User: How can a nanobody grip a site where greasy side chains sit among charged ones, spread over helix and loop? The target is a helix-turn-helix domain containing protein from Bacillales.

Target sequence: MSHSPYKEYKLRDSRKKRVIVLEELNFLWDAPELADLAEMWQKGLDIQFIAEYFDRDPDEIILALMHLARSDRISQRKGGLLLGL

Starting nanobody: DVQLVESGGGLVQAGGSLRLSCAASGFISSTDFLYWGRQAPGKGREWVSGIFVGDGITAYASSVKGRFTISRDNAKNTLYLQMNNLKPEDTALYYCAKRVNPDDPYGPIDDYFYWGQGTQVTVSS

Structure prediction before any mutation:
Amino acid sequence: MSHSPYKEYKLRDSRKKRVIVLEELNFLWDAPELADLAEMWQKGLDIQFIAEYFDRDPDEIILALMHLARSDRISQRKGGLLLGL
Amino acid sequence: DVQLVESGGGLVQAGGSLRLSCAASGFISSTDFLYWGRQAPGKGREWVSGIFVGDGITAYASSVKGRFTISRDNAKNTLYLQMNNLKPEDTALYYCAKRVNPDDPYGPIDDYFYWGQGTQVTVSS
């Protein structure tokens, strides 16, 4: 019946005013890449350098660093996670 | 303190090549970053390529990948940028820069940069 499935679809449409922030970014990382990223961060490489190295959006680097920090796999350094934000 | 002096710029035909040099006087630490930037007339500065002194890891802006190669001669304390297949949009003042990785936190990041004066590259069509 069009009402029940269409109503759920309509409810999703009425919720189109919700925004999925950063939905265009690629959140997927290979585990070895995350290990390399953690090492580069600890060595002091800046976000721009790291982004170009991985051919990733700088915002994707920041998100991955946030993940690593929340997992205690990296520590704070000069410039912190907020450098350039 | 360190001084950075660029050379090797000039006029070149599209499709041609140039090799830029950046002579550093003074100390370069294994924790330093060296890189090339450029500024076209009426535009802001653009990051081009960088190298981490410690382990030699390199990175390139997408606009120059496959055409430009950054390298360093440790014995001469000199940074190079080999530019191949040059295009008119590569016309710019090219400068090298050194970013220190300071031990002390909390300073503004821009205070840790050392800049050269630049060398002009002009690519004619």

Advisor: It has to cover nonpolar surface without stranding polar groups away from water or a partner. Every structure and binding verdict here comes from computation, not experiment. Numbering is sequential along each chain, and target residues are always called "target".

User: What does F33I+F52Y do, in CDR1 and CDR2?

Advisor: Neither phenylalanine has assignable contacts, since the starting nanobody cannot be placed reliably. The mutant is a better predicted binder and becomes the best design so far. I33 rests against target L45 and F49, and Y52 against target K43 and L45. Both plausibly cover nonpolar surface, though their contributions are not separated here.

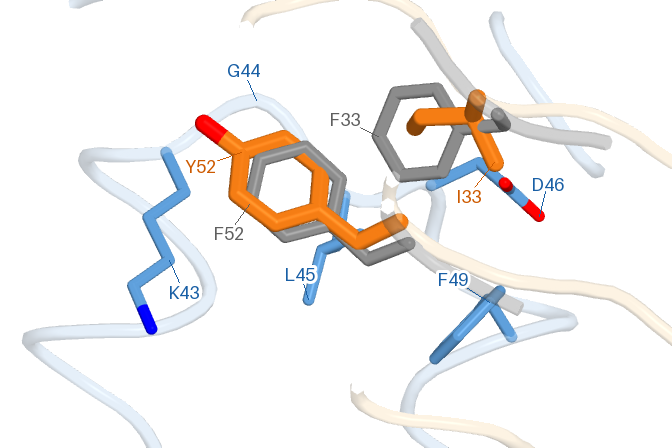
F33I+F52Y beside target K43, L45 and F49, with old side chains gray, new ones orange and target residues blue. Only one of the repeated predictions is pictured each time, with dashes for its possible hydrogen bonds; the description keeps to bonds found in a majority of the models.

User: And I57F+A59N, in CDR2?

Advisor: I57 touches target M40, F49 and Y53, while A59 meets target F49, E52 and Y53. The pair is computed to be strongly unfavorable, leaving no trustworthy binding mode. Two larger side chains may crowd this helical surface.

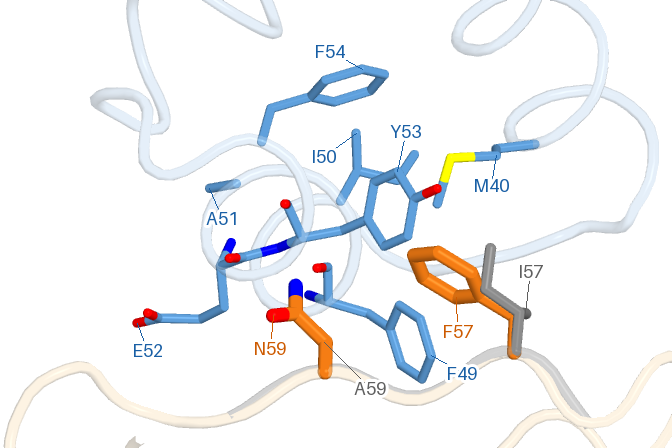
I57F+A59N overlaid on the earlier pose, near target M40, F49, E52 and Y53.

User: What about D55W+R99M?

Advisor: D55 in CDR2 forms a salt bridge with target K43. R99 in CDR3 hydrogen-bonds to the backbone of target G44 and leans on target L83. These swaps are predicted to weaken binding greatly. Placement becomes uncertain, perhaps because neither replacement can reproduce those polar links.

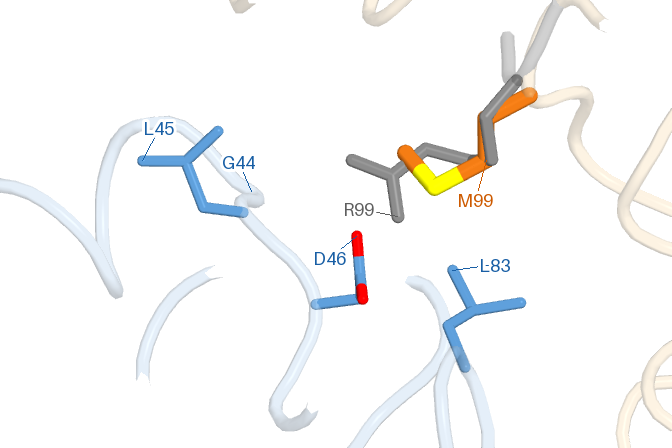
R99M overlaid on the earlier pose, near target G44 and L83.

User: What does I57F do alone?

Advisor: It replaces the isoleucine lying against target M40, F49 and Y53, and gives a poorer predicted binder. Phenylalanine reaches the same residues, so the contacts do not explain the loss; its flat ring may fit less comfortably.

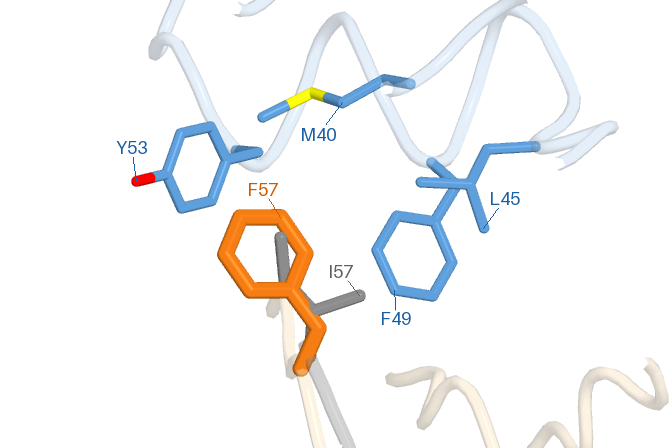
I57F with target M40, F49 and Y53.

User: How does A59H+R99V fare?

Advisor: A59 sits against target F49, E52 and Y53, and R99 engages target G44 and L83. This mutant is a much poorer predicted binder, with no dependable placement. Histidine may be too bulky, and valine's side chain cannot donate a hydrogen bond; either could be responsible.

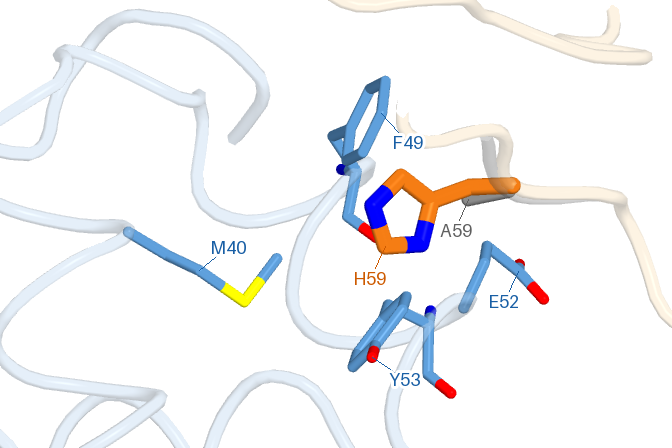
A59H overlaid on the earlier pose, near target F49, E52 and Y53.

User: And T58N, in CDR2?

Advisor: T58 only grazes target F49 and Y53. The swap is predicted to strengthen binding greatly and joins the best design so far. N58 remains just as peripheral, and neighboring I57 loses its contact with target F49. That does not explain the gain, although asparagine might suit the local backbone shape better.

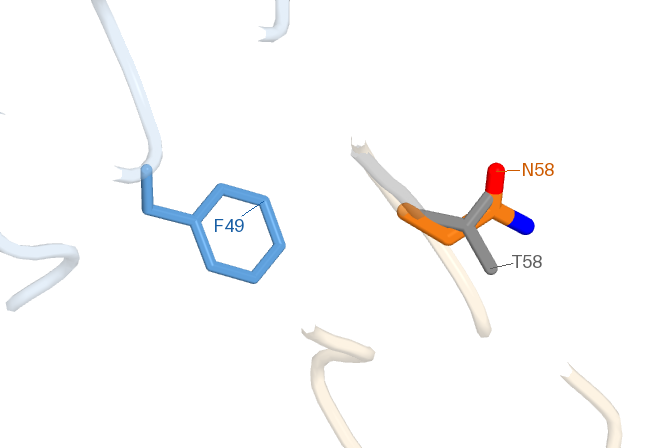
T58N beside target F49.

User: What happens with Y106P, in CDR3?

Advisor: Y106 has no lasting contact with the target. The swap is computed to be unfavorable. Proline makes none either, but binder Y112 loses its packing against target L83, suggesting an indirect change in loop shape.

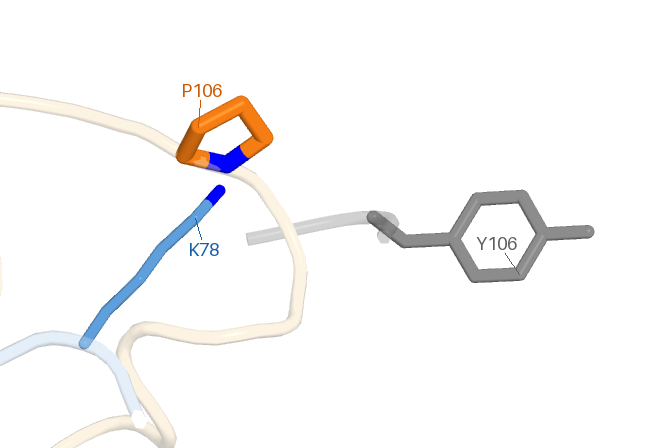
Y106P near target K78, with the old binder overlaid on the new pose.

User: How about I57M?

Advisor: I57 now touches target M40 and Y53. Methionine is predicted to weaken binding, despite keeping both and adding target F49. Ordering its flexible chain may cost more than the extra contact returns.

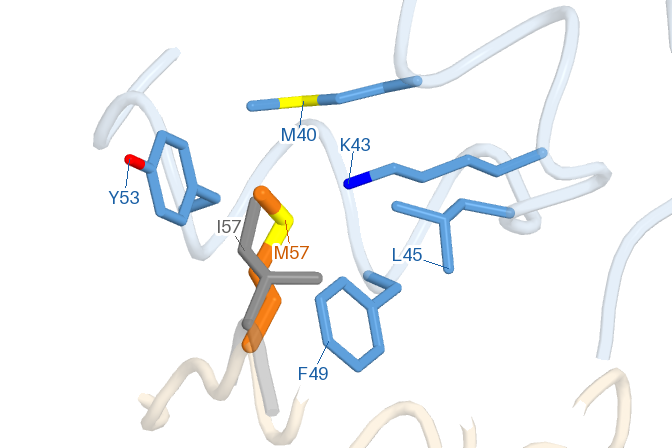
I57M among target M40, F49 and Y53.

User: What comes of I33F+I57T?

Advisor: I33 covers target L45 and F49, and I57 covers target M40 and Y53. The combination is computed to be highly unfavorable. F33 meets target G44 and L45, T57 retains only target Y53, and binder Y112 loses target L83. Reduced hydrophobic coverage is a likely cause, but neither swap can be singled out.

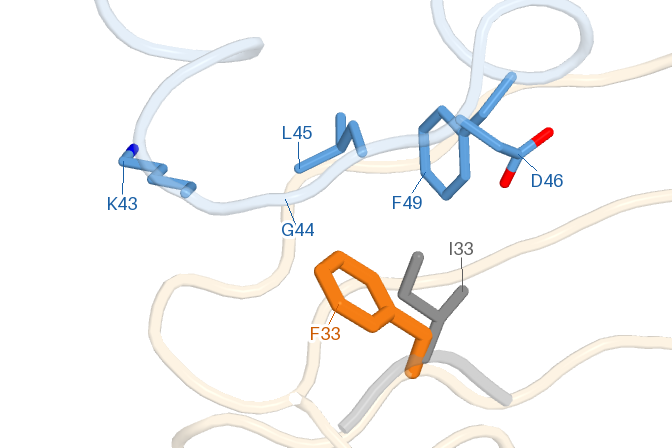
I33F beside target G44, L45 and F49.

User: And N58M?

Advisor: N58 brushes target F49 and Y53. The mutant is a poorer predicted binder, with the same faint contacts. Asparagine's advantage over both threonine and methionine may therefore lie in the nanobody's own conformation.

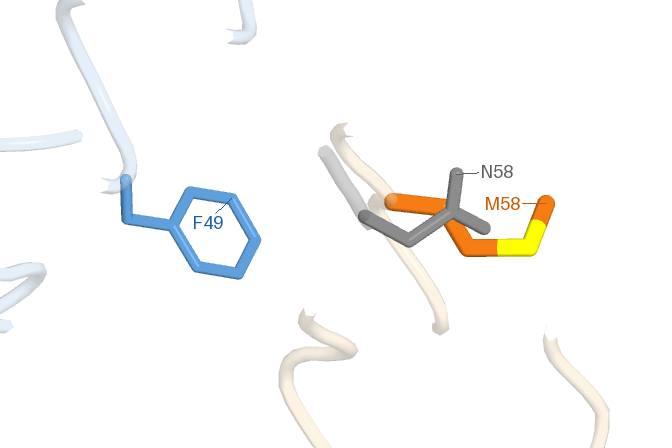
N58M beside target F49.

User: What does Y35F+I57L do?

Advisor: Y35 in CDR1 hydrogen-bonds to target D46 and touches target L85; I57 meets target M40 and Y53. Together the swaps are predicted to weaken binding sharply. F35 has no persistent partner, while L57 reaches target M40, F49 and Y53. The missing hydroxyl probably matters, though leucine's different branching may contribute.

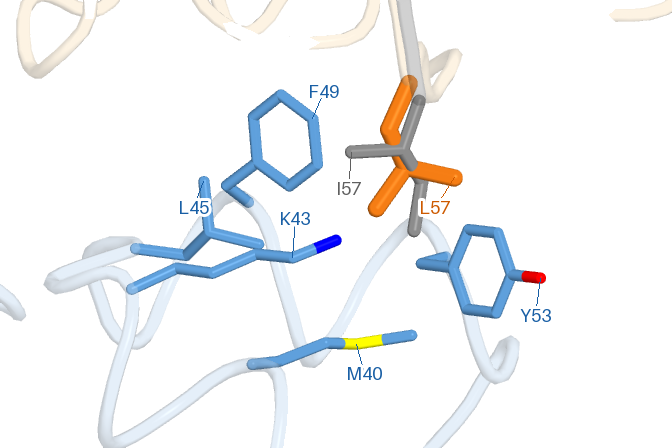
I57L with target M40, F49 and Y53.

User: How about A97F+R99Y, in CDR3?

Advisor: A97 skims target L85. R99 now hydrogen-bonds to the backbones of target G44 and L83, also packing against the latter. The pair is computed to be unfavorable. F97 finds no stable contact, and Y99 only grazes target L83 and L85. The rings apparently cannot make up for arginine's hydrogen bonds.

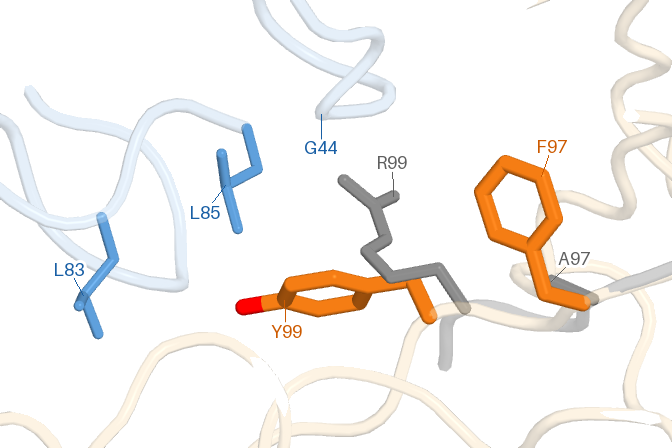
A97F+R99Y near target G44, L83 and L85.

User: And D55G+R99K?

Advisor: D55 pairs with target K43, and R99 holds the backbone at target G44 and L83. This is a far poorer predicted binder. G55 disengages, while K99 lies against target D46, near the like charge of target R77. Binder Y35 gains target F49, and binder I57 gains target K43 and L45, but that packing seemingly cannot offset the lost polar links and possible repulsion.

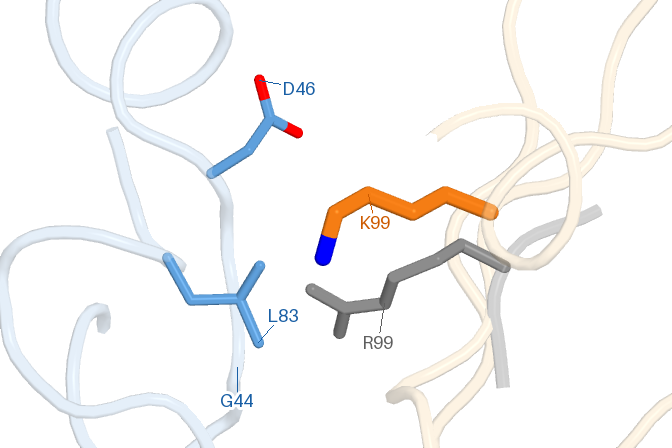
R99K with target G44, D46 and L83.

User: What about Y35F+Y112L?

Advisor: Y35 bonds to target D46 and touches target L85, while Y112 in CDR3 rests on target L83. The swaps are predicted to weaken binding. L112 keeps its partner, F35 loses both, and binder R99 sits near the positive target R77. Suspicion again falls on the hydroxyl at 35, although no mutant isolates it.

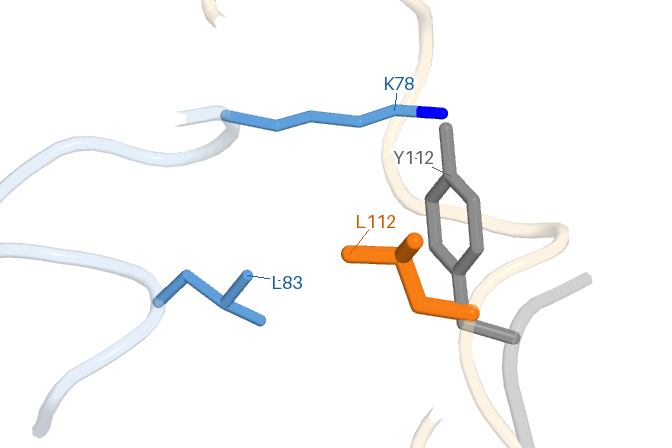
Y112L near target K78 and L83.

User: How does Y52K+F113H fare?

Advisor: Y52 lies along target K43 and L45, and F113 in CDR3 covers target L83, G84 and L85. The result is computed to be very unfavorable, with no reliable docking arrangement. Lysine may repel target K43, and histidine may be too polar for the leucine-rich loop.

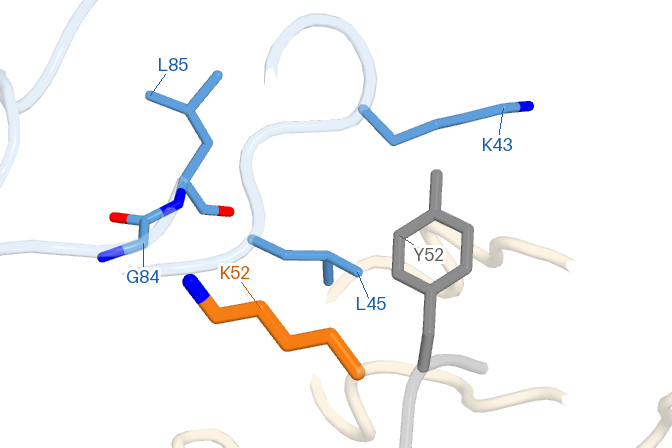
Y52K with target K43, L45, G84 and L85.

User: And D103G+D104E, in CDR3?

Advisor: D103 touches target K78 and hydrogen-bonds to its backbone; D104 has no consistent partner. The mutant is a poorer predicted binder. Both new residues merely brush target K78, and binder R99 comes close to target R77. The lost bond, a looser loop or repulsion between the arginines could each contribute.

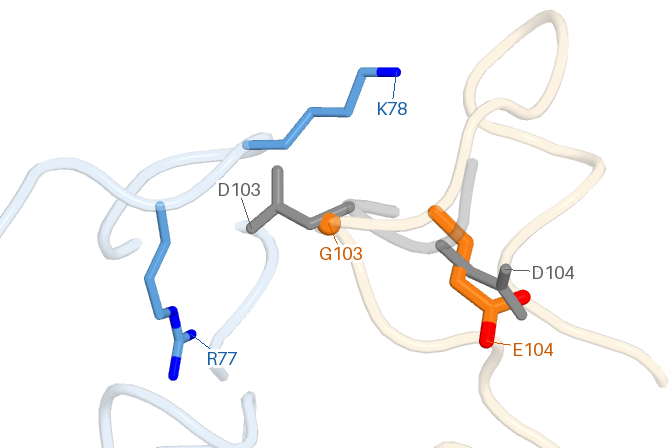
D103G+D104E beside target R77 and K78.

User: What does P105V+Y106P do?

Advisor: Neither of these CDR3 residues holds on to the target beforehand. The pair is computed to be favorable and is kept. V105 and binder G107 now form backbone hydrogen bonds with target K78, which P106 lightly touches. Since Y106P alone is predicted to weaken binding, P105V matters, by itself or in combination. Shifting the proline may reshape the loop, and it frees a backbone NH at 105.

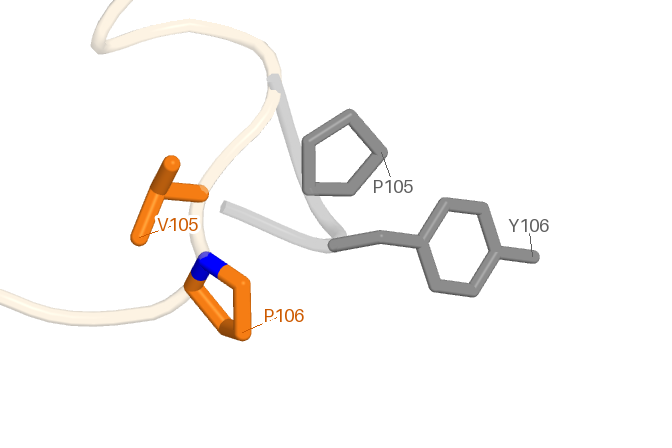
P105V+Y106P, with the old binder overlaid on the new pose and no target residue close enough to draw.

User: Which design is best overall?

Advisor: The one carrying F33I+F52Y+T58N+P105V+Y106P. It is a far better predicted binder than the start, with a confidently modelled interface.

Its sequence: DVQLVESGGGLVQAGGSLRLSCAASGFISSTDILYWGRQAPGKGREWVSGIYVGDGINAYASSVKGRFTISRDNAKNTLYLQMNNLKPEDTALYYCAKRVNPDDVPGPIDDYFYWGQGTQVTVSS

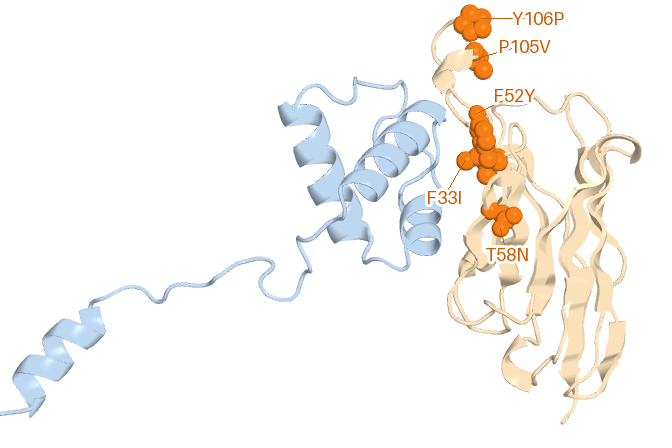
The whole final complex, with the target pale blue, the binder pale orange and side chains that differ from the start as orange spheres.

User: So what does this target want from a binder?

Advisor: The predictions favor closely fitted hydrophobic cover. I33 and Y52 share target L45, I33 and the small A59 meet target F49, and I57 meets target Y53. Aromatic Y112 and F113 cover the loop around target L83. Framework W47 and W115 both touch target L85, though neither is varied.

Around that packing, they favor specific polar partners: a hydroxyl at 35 for target D46, an acid at 55 for target K43, and arginine at 99 for the backbone of target G44 and L83. D103 and the binder backbone at 105 and 107 hold target K78. Asparagine is preferred at 58, for reasons the contacts leave open.

Much of this rests on paired swaps, but the predictions argue against enlarging 59, trading isoleucine at 57 for a ring or a more flexible chain, placing positive charge near target K43 or R77, and giving up hydrogen bonds for extra packing.